The target is a DUF6362 domain-containing protein from Alphaproteobacteria.

Target sequence: METSVPDQILARLTEAVEVIAVTGKGDGPRAVLASWPECQGKIARRRRTYPPRAISRAEEAITWFSLIEDPDARRALQFEVMCKAGGGKFSRICEKYGWKRSTVTSRNKAVLRRLAKRLGEESPVDH

Starting minibinder sequence: MDDDDDDDSDDERNALLLFFDLLAWLLRRRAPGDPGADDIRRRLEELAERARENREQMDEYWEEVEELFRELLRIRRERRR

Predicted complex (target, then binder):
């Protein structure tokens, strides 16, 4: 079974959030780790450190949210990514906002496909 | 009925606070003494404290953090000149 392009981008964004949450301890407001016990358990199962290449890739991937022009689409994707990385329940956010989860997940996949196309157009050639 | 208010608010608030950590991390690459980056960091810390204490204004917190994110990215783009 091939991993789809939207799933690849989503995995990259999710991993970037996890990398930053681990490597950014002590630099941020510290509200997440104190307020989100599920996130602490999930992050504790991750590496305590990451290689510089992974850190650089995570830093780049986080800026990809700014490529999403529609603010509603951007926030919906941010919620899904943050929940996957932090252990929150995306379905409960969908219920609060009256969203059908399958509809929002499909829209997020379309957004991820658009992101992948833009990133492919801007990526430098490997060699 | 949803009489357990903490669970609903905790997921959305925790997503917001995690985004705060991402922005703080992006600011880490700024040189000390950059007044634009210091201002954004200060505003982000104040916003994060309010979000921890008061969950009734979540939409306003999201709007404010998105403005801070755009300002941060604009500063990063200008420094690449």
């Amino acid at each position: 079974m091939e991993t789809s392009v939207p799933d690849q981008i989503l995995a990259r964004l999710t991993e970037a959030v996890e990398v930053i949450a681990v490597t950014g301890k002590g630099d941020g407001p510290r509200a997440v780790l104190a307020s989100w016990p599920e996130c602490q358990g999930k992050i504790a199962r991750r590496r305590r450190t990451y290689p510089p290449r992974a850190i650089s890739r995570a830093e780049e991937a986080i800026t990809w949210f700014s490529l999403i022009e529609d603010p509603d689409a951007r926030r919906a994707l941010q919620f899904e990514v943050m929940c996957k990385a932090g252990g929150g329940k995306f379905s409960r956010i969908c219920e609060k906002y009256g969203w059908k989860r399958s509809t929002v997940t499909s829209r997020n996949k379309a957004v991820l496909r658009r992101l992948a196309k833009r990133l492919g157009e801007e990526s430098p050639v490997d060699h | 009925m949803d009489d357990d208010d903490d669970d609903d608010s905790d997921d959305e608030r925790n997503a917001l606070l995690l985004f705060f950590d991402l922005l703080a991390w992006l600011l880490r690459r700024r040189a000390p003494g950059d007044p634009g980056a210091d201002d954004i960091r200060r505003r982000l810390e104040e916003l994060a404290e309010r979000a921890r204490e008061n969950r009734e204004q979540m939409d306003e917190y999201w709007e404010e953090v998105e403005e801070l994110f755009r300002e941060l990215l604009r500063i990063r783009r200008e420094r690449r000149r």

All structures and outcomes here are computed predictions, and none has been checked by experiment.

When D21->F + L73->M is introduced into the starting binder, the predicted complex is tighter. On binder helix 1, D21 meets only target V32, whereas F21 also reaches I20, A21, G24, G28 and W36. On helix 3, M73 adds target T63 to the existing S66 contact. Trading a charge for a ring in a nonpolar pocket probably matters most, though neither edit is tested alone. This candidate becomes the running best.

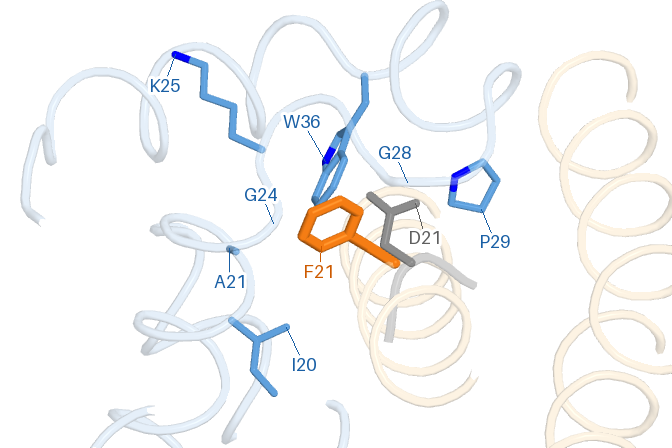
Binder edit D21->F, with the old side chain in gray, the new in orange, and target residues including I20, A21, G24 and W36 in blue. These views use one predicted model apiece and draw its polar contacts as dashes; some don't hold up in repeat predictions, and the text doesn't count them.

With R29->F + E45->Q included, the binder is expected to underperform the running best. F29 stays against target E59 but cannot form the arginine's salt bridge. On helix 2, Q45 keeps the hydrogen bonds to the backbone of target R30 and A31 but leaves P29. The lost charge pairing is a plausible cost.

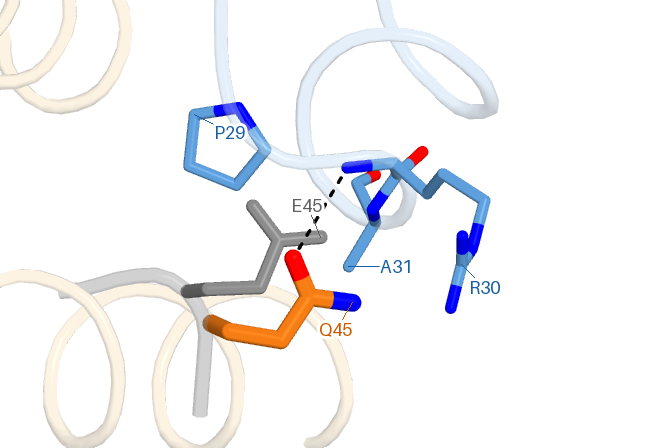
Binder edit E45->Q beside target P29, R30 and A31.

If the binder is edited by D10->W + E66->L, it is predicted to bind far less strongly. The candidate cannot be placed reliably, so its contacts are unknown. Binder D10 has no stable partner to lose, while E66 pairs with target R74, which makes the removal of that salt bridge the likelier cause.

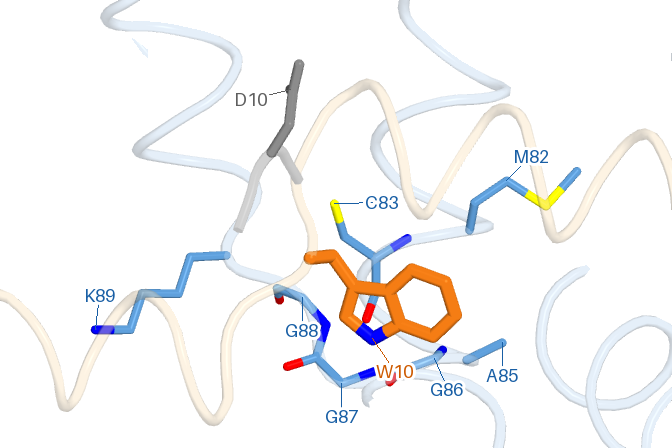
Binder edit D10->W, overlaid on the earlier design's pose, near target G86, G87, G88 and K89.

Candidate L18->F + E45->R gives a large loss in predicted affinity. F18 keeps target W36 and M82 and adds V17, but binder L22 loses V17 and binder F21 loses target A21, suggesting that the ring crowds its neighbours. R45 rests against target A31 without the glutamate's backbone hydrogen bonds.

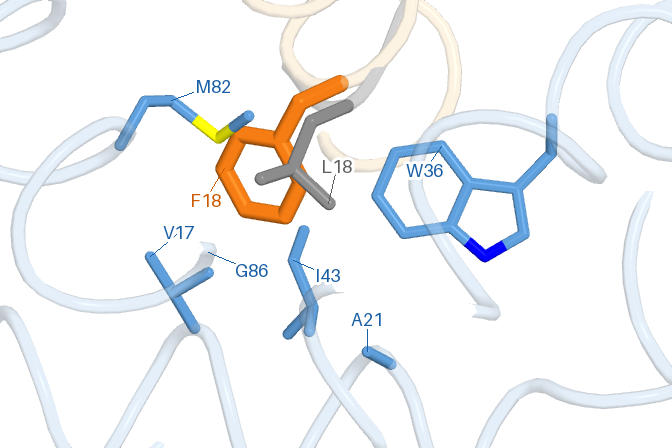
Binder edit L18->F among target V17, A21, W36 and M82.

For N14->E + E66->M, modelled binding is greatly weakened relative to the running best. No dependable binding arrangement emerges. The edits put a charge where binder N14 meets target C39 and again remove the acid that pairs with target R74, a role methionine cannot fill.

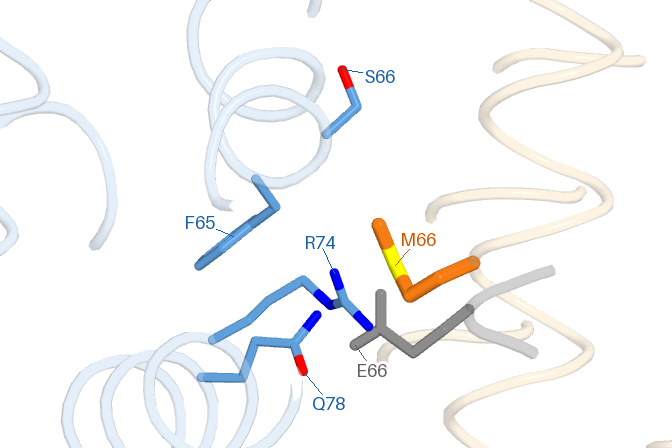
Binder edit E66->M with target F65, S66, R74 and Q78.

E12->L + F20->L is a predicted gain for binding. Binder E12 has a salt bridge to target K96 and a hydrogen bond to Y97. L12 gives up both and nestles among target F79, I93, K96 and Y97, so this patch appears to value nonpolar packing over polar pairing. L20 loses the phenylalanine's contact with target V32 and may simply be tolerated. Both edits carry forward.

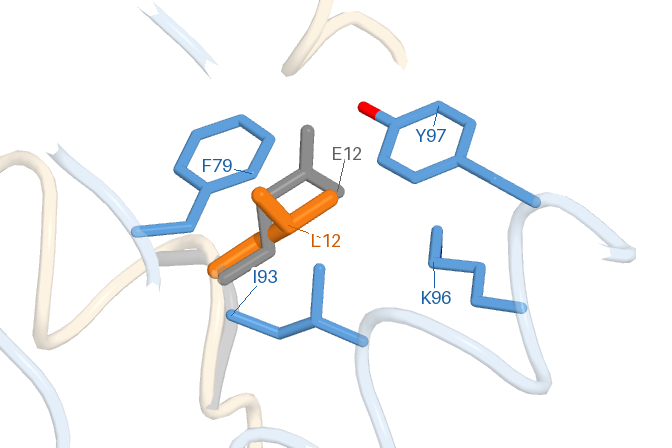
Binder edit E12->L against target F79, I93, K96 and Y97.

When W25->M + E45->Y + R76->Q is introduced, the modelled complex is weaker. Binder W25 covers target I20, T23 and G24 and hydrogen-bonds to E59, while M25 retains only G24. Y45 meets target P29 and V32 but gives up the backbone hydrogen bonds. Either loss could matter, whereas binder position 76 only grazes target T63 before and after.

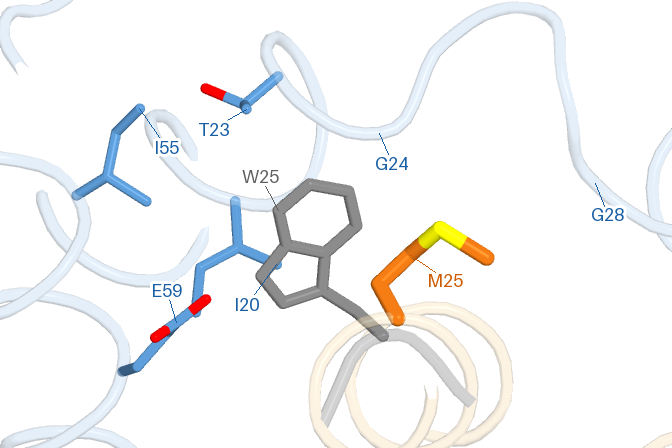
Binder edit W25->M near target I20, T23, G24 and E59.

A binder carrying D11->S + F21->Y + L22->A is predicted to fall short of the running best. S11 preserves the aspartate's contacts, and Y21 keeps the ring's partners while adding hydrogen bonds to the backbone of target G24 and K25. The likelier problem is A22, which still touches target I20 but no longer reaches V17, I62 or M82.

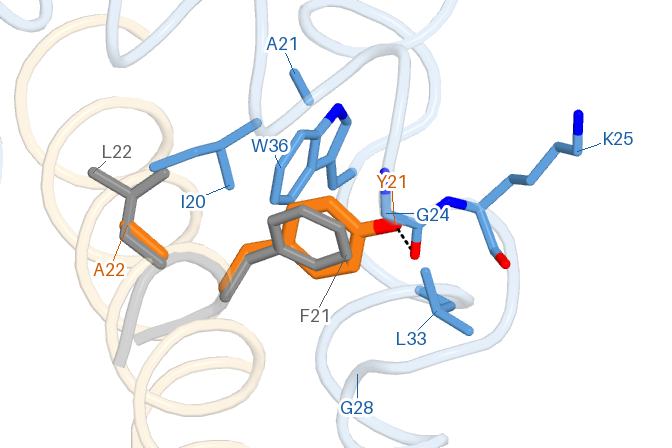
Binder edits F21->Y + L22->A with target I20, G24, K25 and W36.

If the binder takes L12->A + E45->D + M73->V, it is expected to bind less strongly. Each side chain shrinks. A12 loses target I93, while D45 keeps its backbone hydrogen bonds and V73 still meets target T63 and S66. Binder D59 also lets go of target Y97, so thinner packing around binder position 12 may explain the decline.

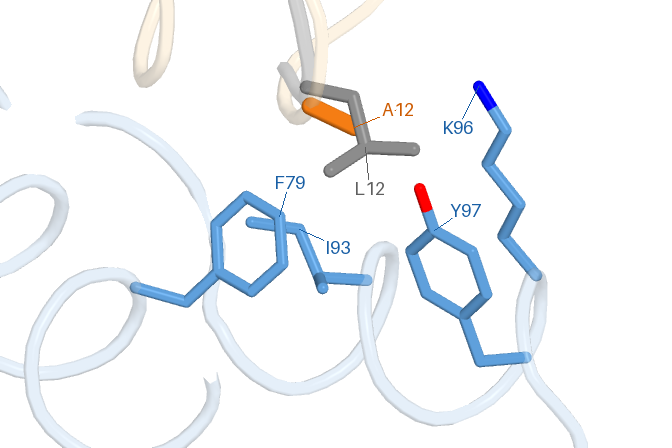
Binder edit L12->A facing target F79, I93, K96 and Y97.

Candidate W62->A + F69->Y shows a steep drop in predicted affinity. On helix 3, binder W62 lies across target R75, Q78 and F79, a surface that alanine hardly reaches. Y69 keeps target F65 and S66 and adds hydrogen bonds to the backbone of I62, T63 and S66. Losing the tryptophan is the more visible cost, but the tyrosine may share the blame.

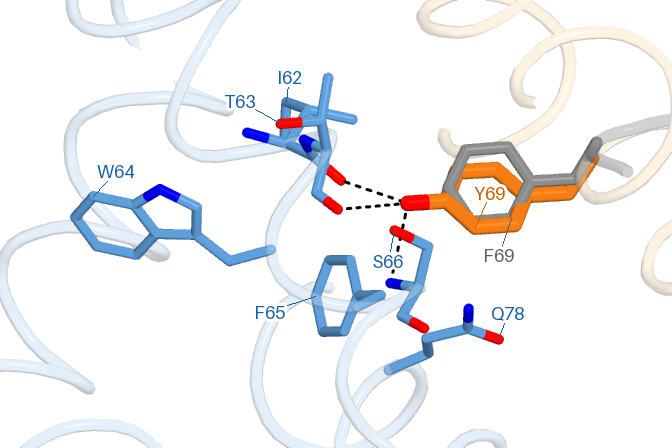
Binder edit F69->Y beside target I62, T63, F65 and S66.

For S9->F + L12->W + D59->M, computed binding is much weaker than in the running best. Binder position 9 has no lasting contact in either form. W12 holds only target I93, apparently too bulky for the leucine's site, and M59 gives up the aspartate's hydrogen bond and packing with target Y97.

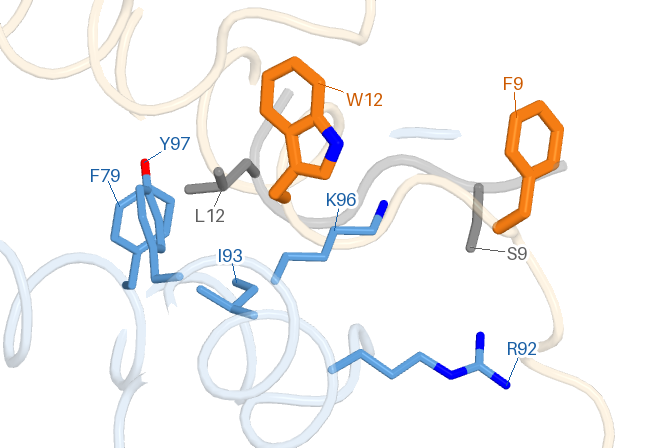
Binder edits L12->W + S9->F with target F79, R92, I93, K96 and Y97.

L12->R + L17->A + R29->P is a large predicted loss for binding. The candidate finds no trustworthy position on the target, so any explanation rests on chemistry. Arginine brings charge to the patch around target F79, alanine trims a side chain that meets target V32 and C39, and proline removes a salt bridge to target E59 and may distort binder helix 1.

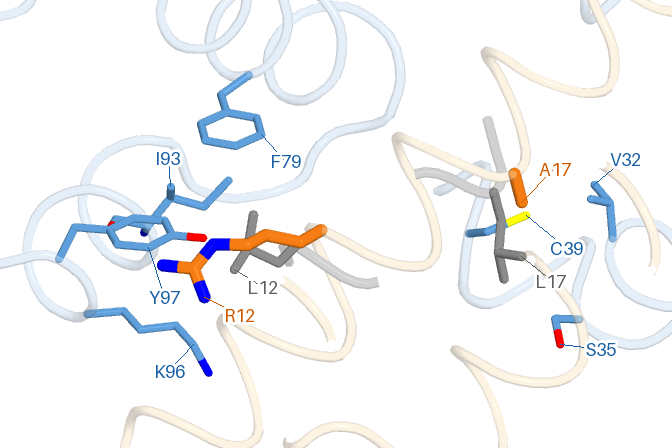
Binder edits L12->R + L17->A, overlaid on the earlier design's pose, with target V32, C39, F79 and Y97.

When F19->H + E66->Y is introduced, the predicted complex is far weaker. Its geometry is too uncertain to read. Histidine puts a more polar ring where binder F19 meets target F65 and M82, and tyrosine removes the charge facing target R74. Leucine, methionine and tyrosine at binder position 66 all accompany the same collapse, which implicates that salt bridge without isolating it.

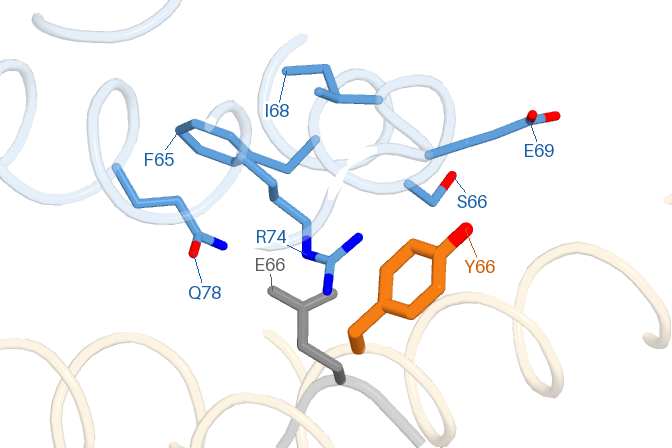
Binder edit E66->Y near target F65, E69, R74 and Q78.

With A15->M + F21->E included, the binder is expected to trail the running best by a wide margin. M15 adds target F79 and I93 to its M82 contact, but E21 keeps only target W36 from the pocket that phenylalanine fills. As with the starting aspartate, an acid seems poorly suited to these nonpolar surroundings.

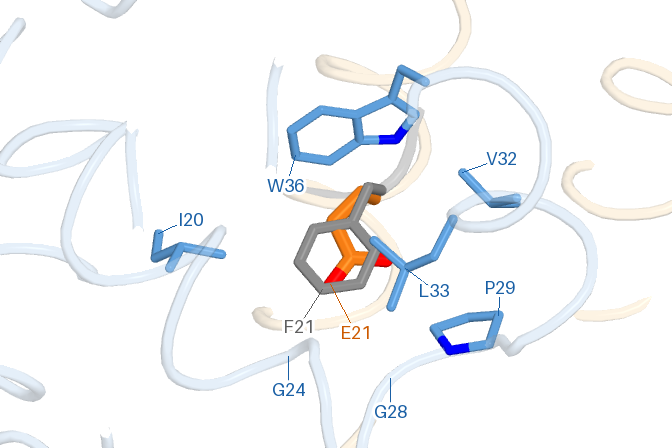
Binder edit F21->E among target I20, G24, V32 and W36.

If the binder is edited by L12->R + E45->R, it is predicted to hold the target far less strongly. R12 keeps target F79 and Y97 but loses I93 and K96, possibly repelled by the lysine. R45 merely brushes target A31, and its side chain cannot accept backbone hydrogen bonds as glutamate does.

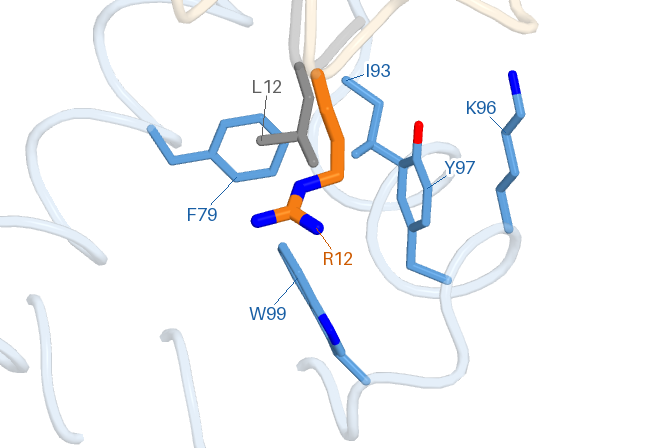
Binder edit L12->R with target F79, I93, K96 and Y97.

Candidate L22->H + F69->M brings a loss in predicted affinity. H22 gains a hydrogen bond to the backbone of target V17 but loses M82, and M69 keeps target S66 but loses F65. The new polar bond apparently does not repay the hydrophobic and aromatic packing given up.

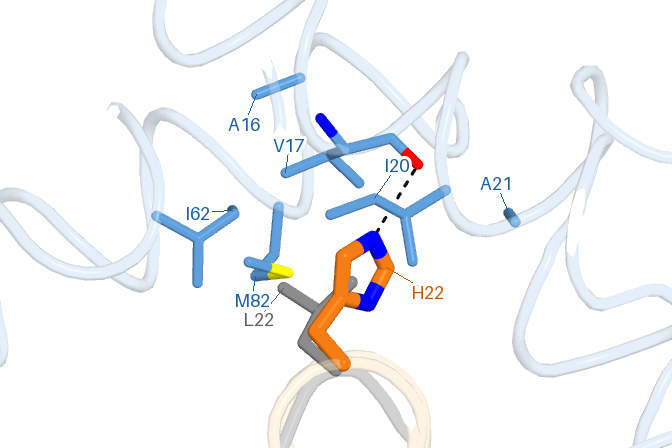
Binder edit L22->H among target V17, I20, I62 and M82.

For D8->Q + F19->W + E63->D, modelled binding improves on the running best. Q8 reaches target R92 and K96, where D8 has no stable contact. W19 keeps target F65 and M82, and its larger ring extends to I62 and Q78. D63 turns a glancing contact with target R75 into a salt bridge. Each edit adds something, so the credit cannot be divided, and all three carry forward.

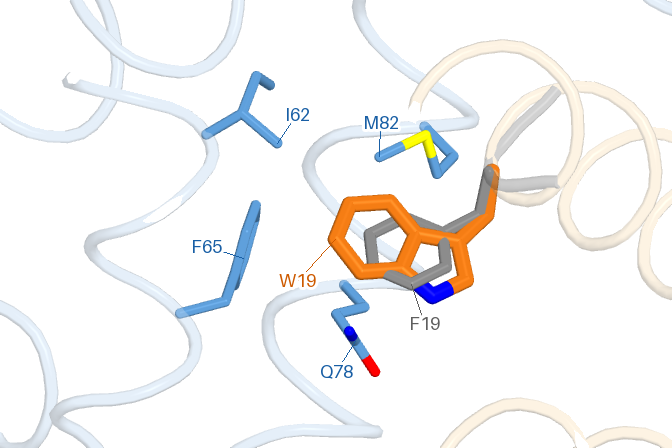
Binder edit F19->W against target I62, F65, Q78 and M82.

L17->E + L18->F + F69->Y is a heavy loss for predicted binding. E17 sets a charge against nonpolar target V32, and F18 keeps target M82 but exchanges V17 and Q40 for I43. Binder D7 also loses its salt bridge to target R92. Y69 again adds backbone hydrogen bonds without rescuing the candidate, perhaps because helix 1 fits less well.

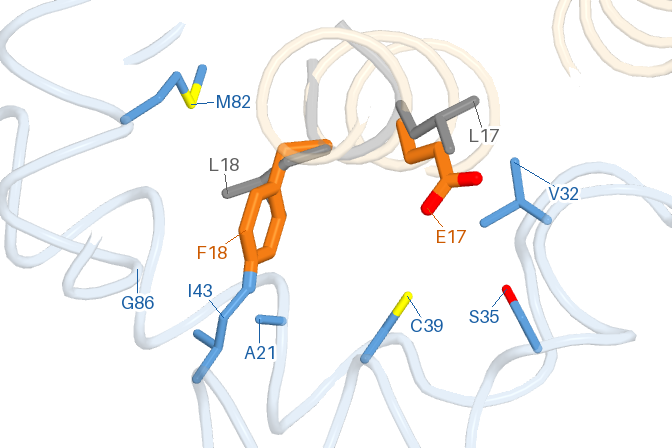
Binder edits L18->F + L17->E with target V32, C39, I43 and M82.

The best design overall carries D8->Q + E12->L + F19->W + F20->L + D21->F + E63->D + L73->M. It is predicted to bind far better than the start, and its interface is modelled with confidence.

Final binder sequence: MDDDDDDQSDDLRNALLLWLFLLAWLLRRRAPGDPGADDIRRRLEELAERARENREQMDEYWDEVEELFRELMRIRRERRR

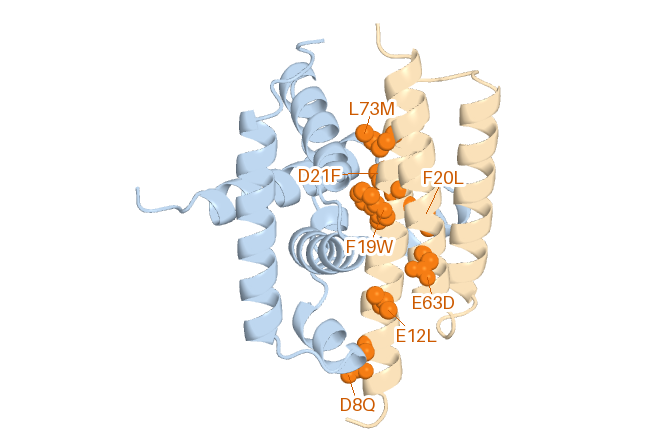
The whole final complex, with the target in pale blue, the binder in pale orange and the side chains that differ from the start as orange spheres.

The predictions favor a binder whose helix 1 presents a closely fitted hydrophobic face, although every candidate combines edits and single-position preferences remain inferences. Binder position 21 suits an aromatic ring between target I20, V32 and W36. Tryptophan suits binder position 19, by target F65 and M82, and position 25, by target I20 and E59. Leucine is favored at binder position 12, against target F79, I93 and Y97, and at binder positions 17, 18 and 22. On helix 3, binder W62, F69 and M73 extend the packing.

Around that face, the predictions favor complementary polar groups: binder E66 and D63 opposite target R74 and R75, binder R29 opposite target E59, binder D59 at target Y97, and binder E45 at the backbone of target R30. They disfavor removing the acid at binder position 66, replacing E45, placing charge at 12, 17 or 21, shrinking 12, 22, 25 or 62, and forcing a large ring into 12 or 18. Extra backbone hydrogen bonds do not appear to compensate for lost hydrophobic packing.